A binder for this site on the hydrogenase maturation factor HypA, from Sphingobacteriales bacterium UPWRP_1, has to deal with mixed chemistry. An exposed strand edge offers backbone hydrogen bonds, while the helices and loops nearby present aliphatic, aromatic and charged side chains. The problem is to cover the nonpolar surface without burying polar groups that have no partner.

Target sequence: MHELSLVCGIIDAACEVMQNNGATQIEEIELEIGLLTGIEWEAFDLAWQTARRNTPLAAASCHIAKKEGRAECLECGRLYSVVSLADVCPECRSYFKNIVSGEELRITALVVK

Starting binder, a 63-residue minibinder: MKIRIKLTIFSLWILIQVIKQILPFLEHLKKKKKKPTKKEIAYLISLIKKAFEKYKKYKKIVQ

A model of the two together, with the target as the first chain:
Amino acid sequence: MHELSLVCGIIDAACEVMQNNGATQIEEIELEIGLLTGIEWEAFDLAWQTARRNTPLAAASCHIAKKEGRAECLECGRLYSVVSLADVCPECRSYFKNIVSGEELRITALVVK
Amino acid sequence: MKIRIKLTIFSLWILIQVIKQILPFLEHLKKKKKKPTKKEIAYLISLIKKAFEKYKKYKKIVQ
Repeated sequence: MHELSLVCGIIDAACEVMQNNGATQIEEIELEIGLLTGIEWEAFDLAWQTARRNTPLAAASCHIAKKEGRAECLECGRLYSVVSLADVCPECRSYFKNIVSGEELRITALVVK
Repeated sequence: MKIRIKLTIFSLWILIQVIKQILPFLEHLKKKKKKPTKKEIAYLISLIKKAFEKYKKYKKIVQ
């Protein structure tokens, strides 16, 4: 159940930031999570609600920005939307691309006390 | 107190996701039934390097 592992990583990282700033509770957490990561959102939600119990995040508001997949073609430079890592450039049909969004897994803000 | 950060979560899950970027390209190369070009090999190497850089960051966090 890999969503649980991710959720535990988020909680551990958030708690470390909280502690390093001399706080003991987290009121809000903001996340960016890319859609190309392939997260099953129902599983994520269940893991989140379960794992945050008995942590400083137990009552925190959680705000998730779900980031769509976007790529830059390495042959022609076209910026295009991707839903699969196998997608090709709509202009030149090249597989060669740099993923510019959709792989995010990060904490962008905490509100602590 | 609001703390604005850009803290990437590096877990085994992240490493697996980077490896999944390689698999569709390998499948494409197999379907061609032709030798990979120098460009395709260089691109594959760049994907492997990306995965290795993510692994290095993951290892740093867990130490």

Every structure and outcome here is computed, and none comes from an experiment. Each variant is made from, and compared with, the working design, meaning the best one so far.

## Position 40

E40Q is predicted to bind worse, and is dropped. Glu40, in the binder's second helix, rests against the target's Phe96, whereas the glutamine variant cannot be placed reliably. The substitution removes a charge with little change in shape, but the contacts do not explain why that should matter.

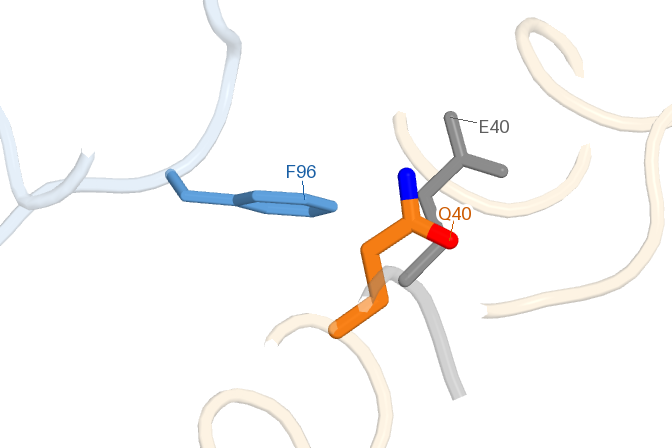
E40Q beside the target's Phe96, with the old side chain gray, the new one orange and target residues blue. Here and below, any dashes link polar atoms that lie close in one sampled model; a bond that most other predictions lack is treated as absent in the text.

## Position 14

I14L leaves predicted binding about the same, so isoleucine stays. In the binder's first helix, Ile14 touches the target's Leu105. Leucine has no consistent contact, while the binder's Trp13 picks up the target's Thr37. The contact from position 14 appears dispensable.

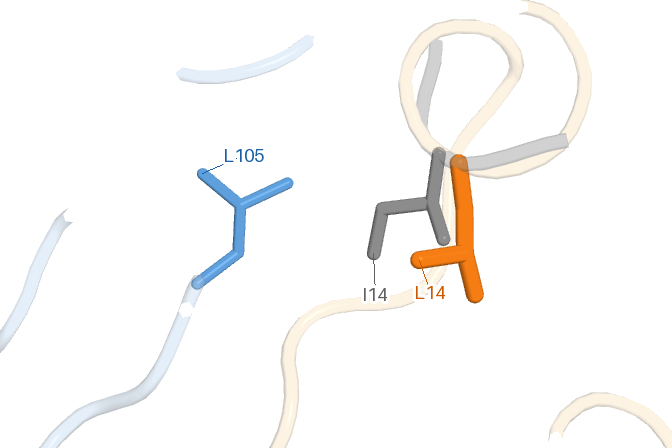
I14L with the target's Leu105.

## Positions 21 and 28

With Q21E and H28Y, both in the first helix, the binder is predicted to bind better, and this becomes the working design. Glu21 keeps glutamine's contact with the target's Leu85, though it brings a negative charge near the target's Glu103. Tyr28, like the histidine before it, lies against the target's Tyr95, and the binder's Ile16 now reaches the target's His2. A larger aromatic ring may suit Tyr95, but neither substitution can be credited alone.

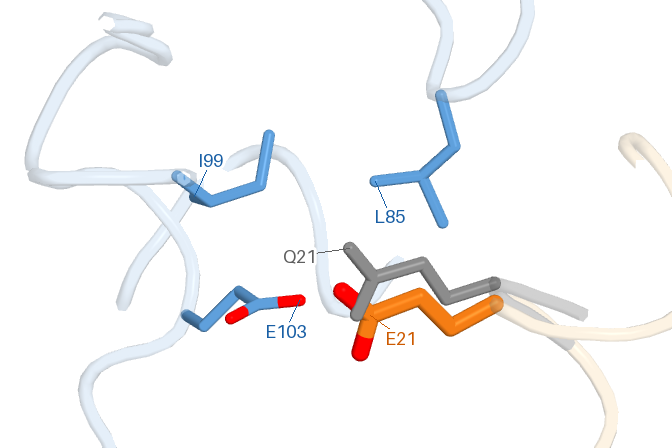
Q21E with the target's Leu85, Ile99 and Glu103.

## Position 43

Y43F is predicted to bind much worse and is discarded. From the binder's second helix, Tyr43 contacts the target's Leu74, Tyr95 and Phe96 and hydrogen-bonds to the backbone of Lys97. Phenylalanine retains only Phe96. Since the two side chains differ by just a hydroxyl, that group probably holds the ring in place as well as supplying the bond.

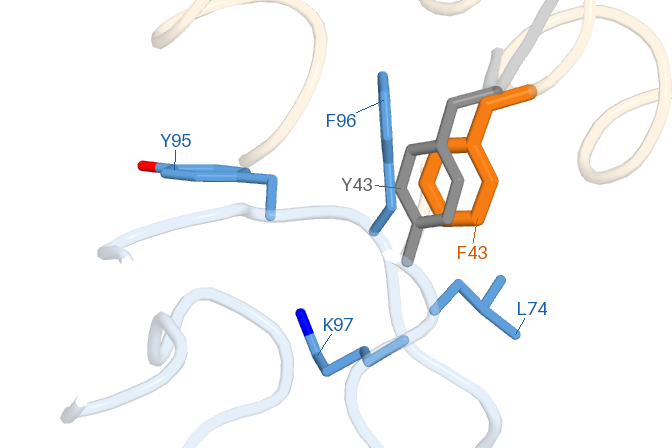
Y43F with the target's Leu74, Tyr95, Phe96 and Lys97.

## Positions 5 and 10

I5L with F10P, both in the loop after the binder's opening strand, is predicted to bind better, and both are carried forward. Leu5 preserves the backbone hydrogen bond to the target's Thr108 and the contacts with Val17, Ile107 and Thr108, and adds Leu110. Where the binder's Phe10 has no consistent partner, proline meets the target's Gly9 and Ala13, small helix residues that allow a close approach. The binder's Trp13 also gains a hydrogen bond to the target's Thr37 backbone. Closer packing and a stiffer loop could each contribute.

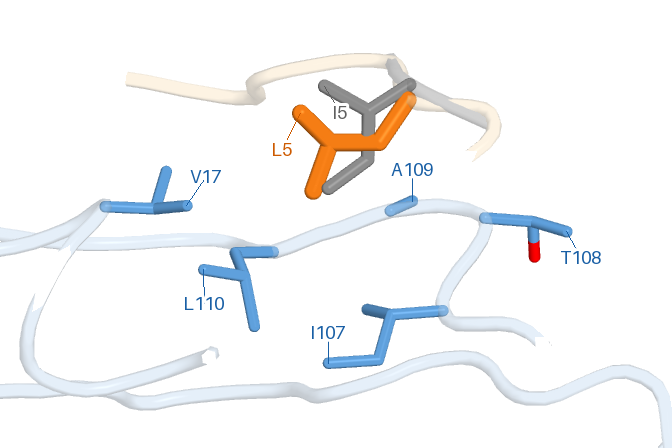
I5L with the target's Val17, Ile107, Thr108, Ala109 and Leu110.

## Positions 9 and 28

The pair I9Y and Y28L is predicted to bind much worse and is not kept. The binder's Ile9 sits among the target's Leu6, Gly9, Ile10, Leu105 and Arg106, with a backbone hydrogen bond to Leu105, and the binder's Tyr28 meets the target's Tyr95. The variant has no dependable binding geometry. Tyrosine may crowd the space at position 9, or the loss of the ring at 28 may be responsible.

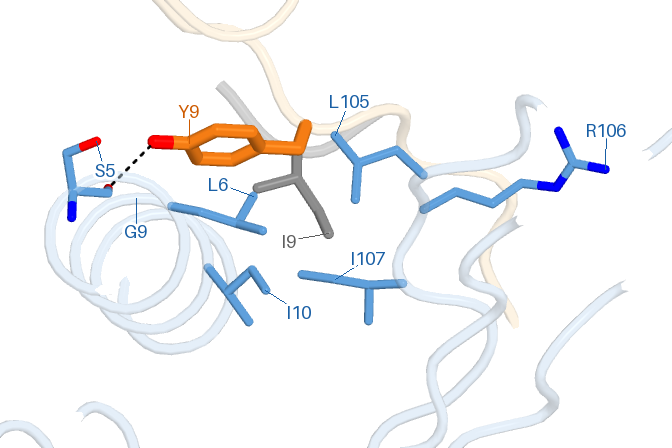
I9Y with nearby target residues, including Leu6, Gly9, Ile10 and Leu105.

## Positions 3 and 9

Combining I3K and I9L gives a variant that is predicted to bind worse, leaving the working design unchanged. In the binder's strand, Ile3 touches the target's Val17, Asn21 and Val112. Lysine keeps the backbone pairing with Leu110 and hydrogen-bonds to Asn21, but gives up both valines. The binder's Leu9 holds the target's Ile10 and Leu105, and trades Leu6, Gly9 and Arg106 for Ile107. A charged side chain in a nonpolar spot is a plausible cause, although this variant does not isolate it.

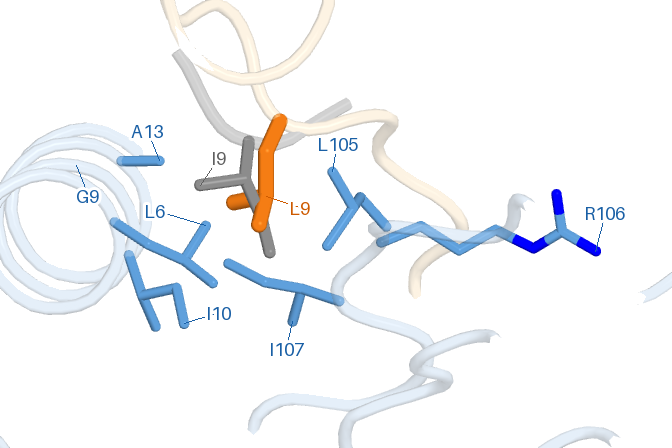
I9L with nearby target residues, including Ile10, Leu105 and Ile107.

## Positions 5 and 25

L5K with F25L is predicted to bind much worse, and both are left behind. The binder's Leu5 lies against the target's Val17, Ile107, Thr108 and Leu110, while its Phe25 meets the target's Tyr95 and Phe96. After the substitutions, the model finds no convincing placement. Putting a charge among aliphatic groups and removing a ring from an aromatic cluster could each be costly.

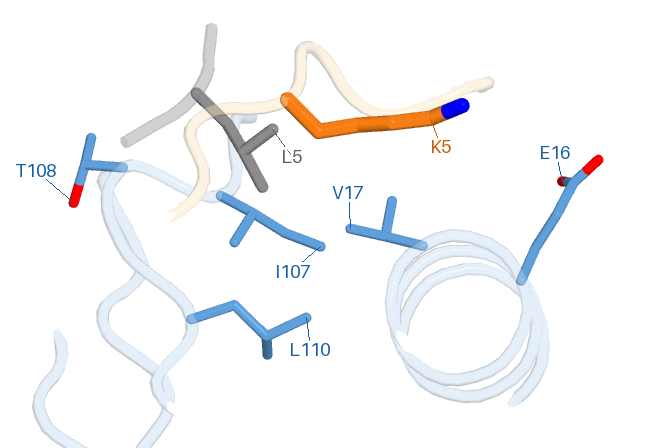
L5K with the target's Glu16, Val17, Ile107, Thr108 and Leu110.

## Position 24

P24V is predicted to bind better and joins the working design. Pro24, in the binder's first helix, touches the target's Ala86, and valine covers Leu85 too. Valine also restores the backbone NH that proline lacks, which may regularize the helix. Nearby contacts rearrange: the binder's Gln17 moves its hydrogen bond from the target's Glu103 backbone to that of Leu36, and the binder's Lys20 leaves the target's Thr37 for Leu85. The gain comes despite a lost salt bridge between the binder's Lys54 and the target's Glu103.

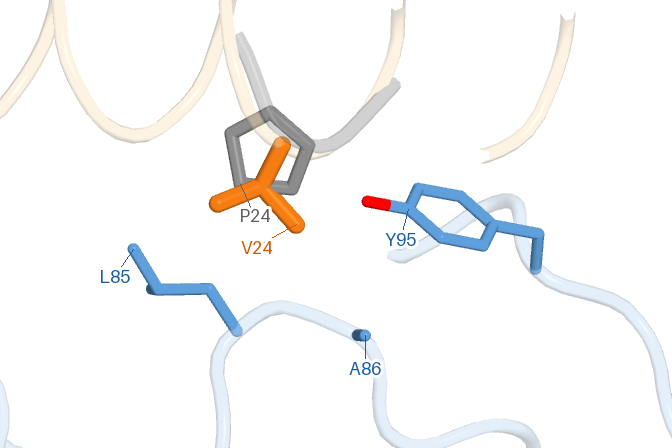
P24V with the target's Leu85, Ala86 and Tyr95.

## Position 25

On its own, F25M is predicted to bind much worse, so phenylalanine remains. The binder's Phe25 touches the target's Tyr95 and Phe96, but methionine reaches only Phe96. The binder's Tyr43 also loses Tyr95, and new contacts from its Glu21 and Val24 do not compensate. A flat, rigid ring seems to organize this cluster in a way that a flexible chain cannot.

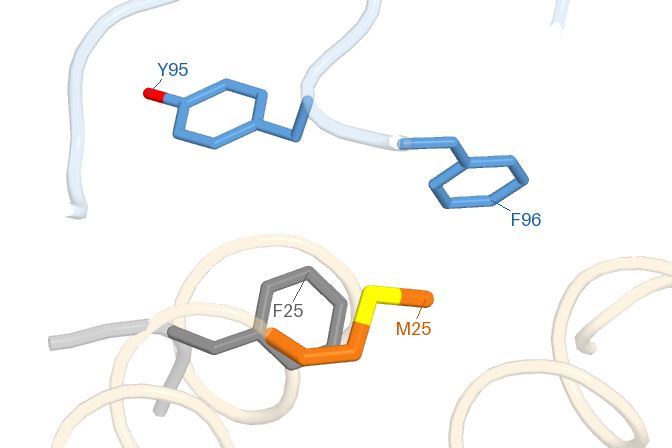
F25M with the target's Tyr95 and Phe96.

## Positions 10 and 50

Made together, P10Y and K50Y are predicted to bind much worse and are set aside. The binder's Tyr10 gives up proline's contacts with the target's Gly9 and Ala13 and only grazes Leu105. In the binder's second helix, Tyr50 replaces lysine's salt bridge to the target's Glu103 with a hydrogen bond, and lies against Leu85 and Ile99. The binder's Ile9 and Ser11 both lose the target's Leu6. A disturbed loop or the missing salt bridge may outweigh the added packing.

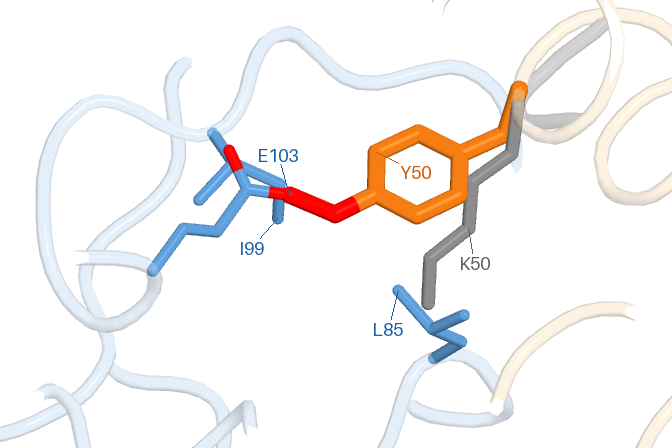
K50Y with the target's Leu85, Ile99 and Glu103, the old binder laid onto the new pose.

## Positions 14 and 17

I14E with Q17M, both in the first helix, is predicted to bind better, and the working design takes both. The binder's Ile14 only brushes the target's Leu105, and glutamate has no regular partner there. The binder's Met17 gives up glutamine's hydrogen bond to the target's Leu36 backbone but spans Thr37 and Glu103. The binder's Trp13 gains a hydrogen bond to the Glu103 backbone, and its Ile9 shifts toward the target's Ala13 and Ile107. Methionine may fill the space better while glutamate suits an exposed position, though their effects are not separated.

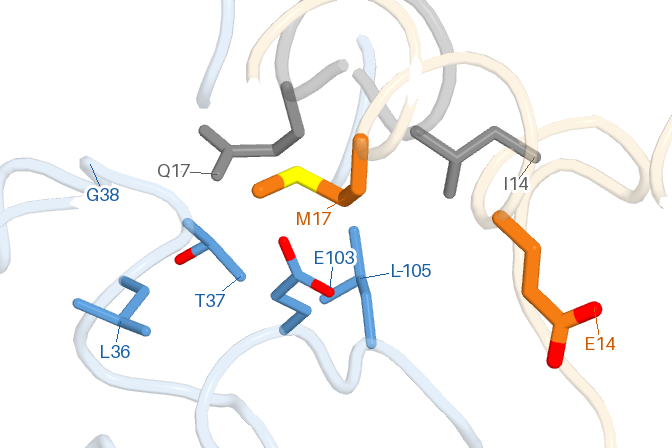
Q17M and I14E with the target's Leu36, Thr37, Gly38, Glu103 and Leu105.

## Positions 7 and 21

The variant with L7Y and E21Q is predicted to bind much worse and goes no further. In the binder's loop, Tyr7 keeps the backbone hydrogen bond to the target's Ile107, but contacts Ala13 in place of the Ile107 packing that leucine provides. The binder's Gln21 removes the like-charge pairing with the target's Glu103, yet only skims Leu85 and Ile99, where glutamate sits closely. The binder's Trp13 and Lys20 also lose hydrogen bonds to the target's backbone. Any electrostatic relief appears too small to offset the altered fit.

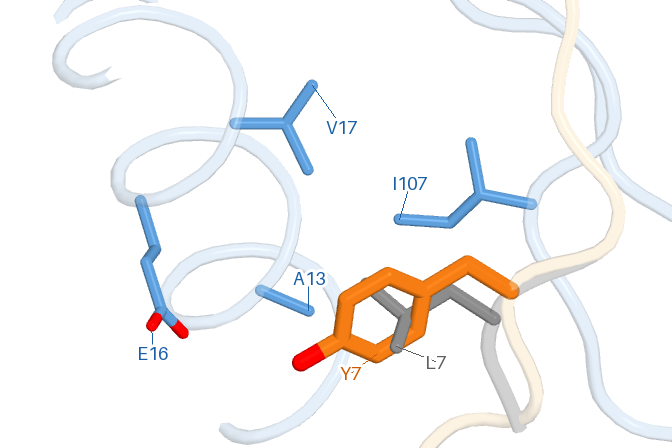
L7Y with the target's Ala13, Glu16, Val17 and Ile107.

## Position 13

W13Q is predicted to bind much worse, and tryptophan is retained. In the binder's first helix, Trp13 contacts the target's Leu6, Thr37 and Leu105 and hydrogen-bonds to the Glu103 backbone. Glutamine keeps Leu105 and forms hydrogen bonds to the target's His2 and the Thr37 backbone, but loses Leu6. The binder's Met17 also parts from Thr37. New polar bonds apparently cannot replace the broad nonpolar face of the indole ring.

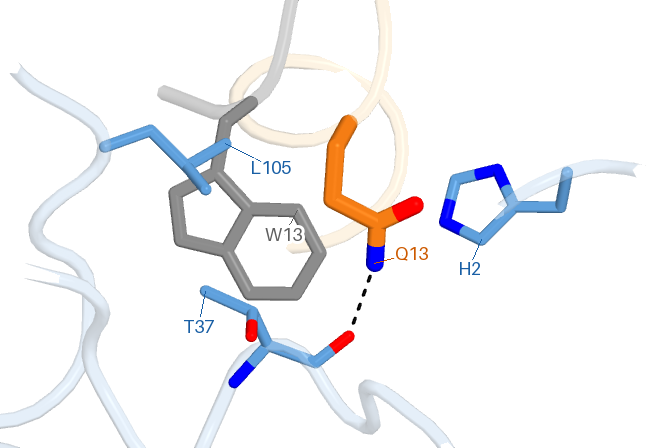
W13Q with the target's His2, Thr37 and Leu105, the old binder laid onto the new pose.

## Position 9

I9L alone makes little difference to predicted binding and is not adopted. The binder's Leu9 keeps the target's Ile10, Ala13 and Ile107 and the backbone bond to Leu105. It loses Gly9, and the binder's Trp13 loses the target's Leu6. This tolerance points toward I3K as the cause of the earlier pair's decline, although the working design has changed since.

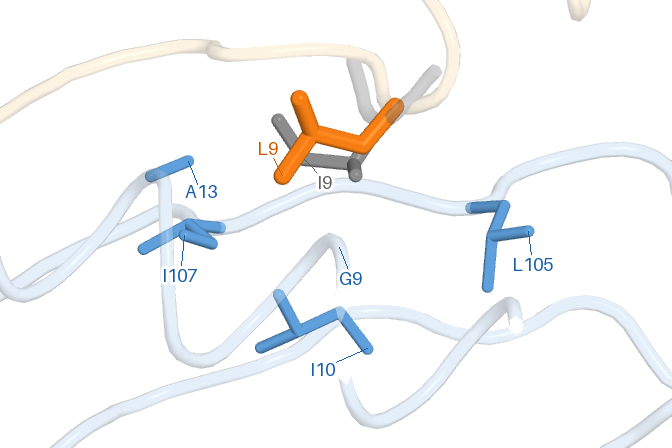
I9L with the target's Gly9, Ile10, Ala13, Leu105 and Ile107.

## Positions 2 and 9

K2S with I9L is predicted to bind about as well as the working design, which stays in place. The binder's Lys2 forms a salt bridge with the target's Glu30 and touches Val111, whereas serine hydrogen-bonds to Glu27. The pose shifts: the binder's Leu9 pairs with the target's Ile107 instead of Leu105, its Ile3 takes over the backbone bond to Val112 from Met1, and its Arg4 forms salt bridges with the target's Glu28 and Glu30. The strand seems able to adopt another register at little cost.

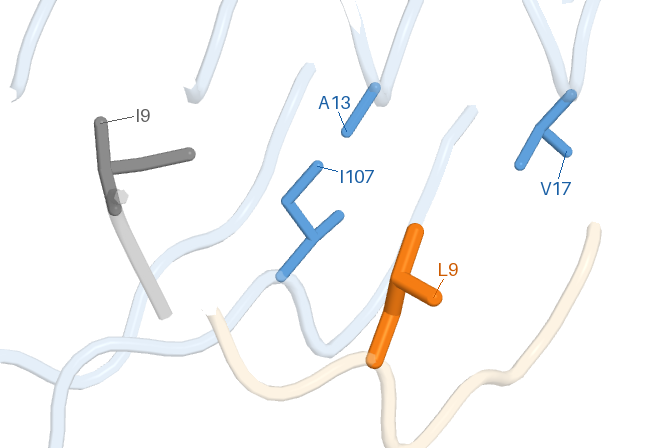
I9L with the target's Ala13, Val17 and Ile107, the old binder laid onto the new pose.

## The resulting design

The best design carries I5L, F10P, I14E, Q17M, Q21E, P24V and H28Y. It is predicted to bind much better than the starting binder, and its interface is modelled with confidence.

Final sequence: MKIRLKLTIPSLWELIMVIKEILVFLEYLKKKKKKPTKKEIAYLISLIKKAFEKYKKYKKIVQ

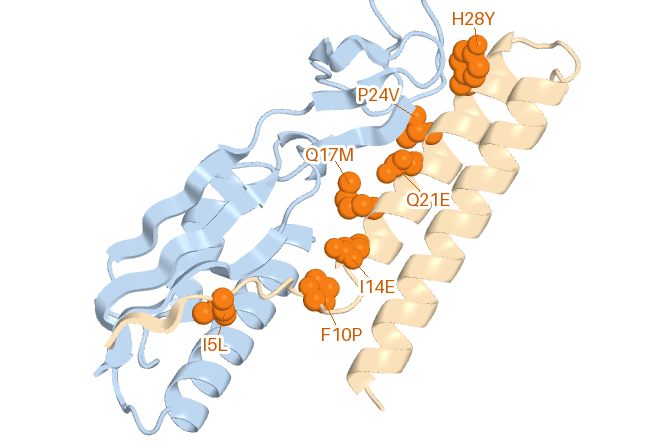
The whole final complex, with the target pale blue, the binder pale orange and the side chains that differ from the start as orange spheres.

## What this target wants

The predictions favor an extended binder segment whose backbone pairs with the target's strand edge from Leu105 to Val112. Aliphatic side chains at binder positions 3, 5, 7 and 9 cover the target's Ile10, Ala13, Val17, Ile107 and Val112, with either isoleucine or leucine acceptable at 9. Variants with lysine at 3 or 5, or tyrosine at 7, 9 or 10, all fare worse, though each carries another substitution.

The clearest preferences are aromatic: the binder's Trp13 against the target's Leu6 and Leu105, its Phe25 against Tyr95 and Phe96, and its Tyr43, hydroxyl included, by the Lys97 backbone. Valine is favored over proline at binder position 24, beside the target's Leu85 and Ala86, and glutamate over glutamine at 40. The binder's Pro10, Glu14, Met17, Glu21 and Tyr28 have support only as members of pairs. Overall, the predictions argue against removing these key rings or trading close nonpolar packing for extra hydrogen bonds.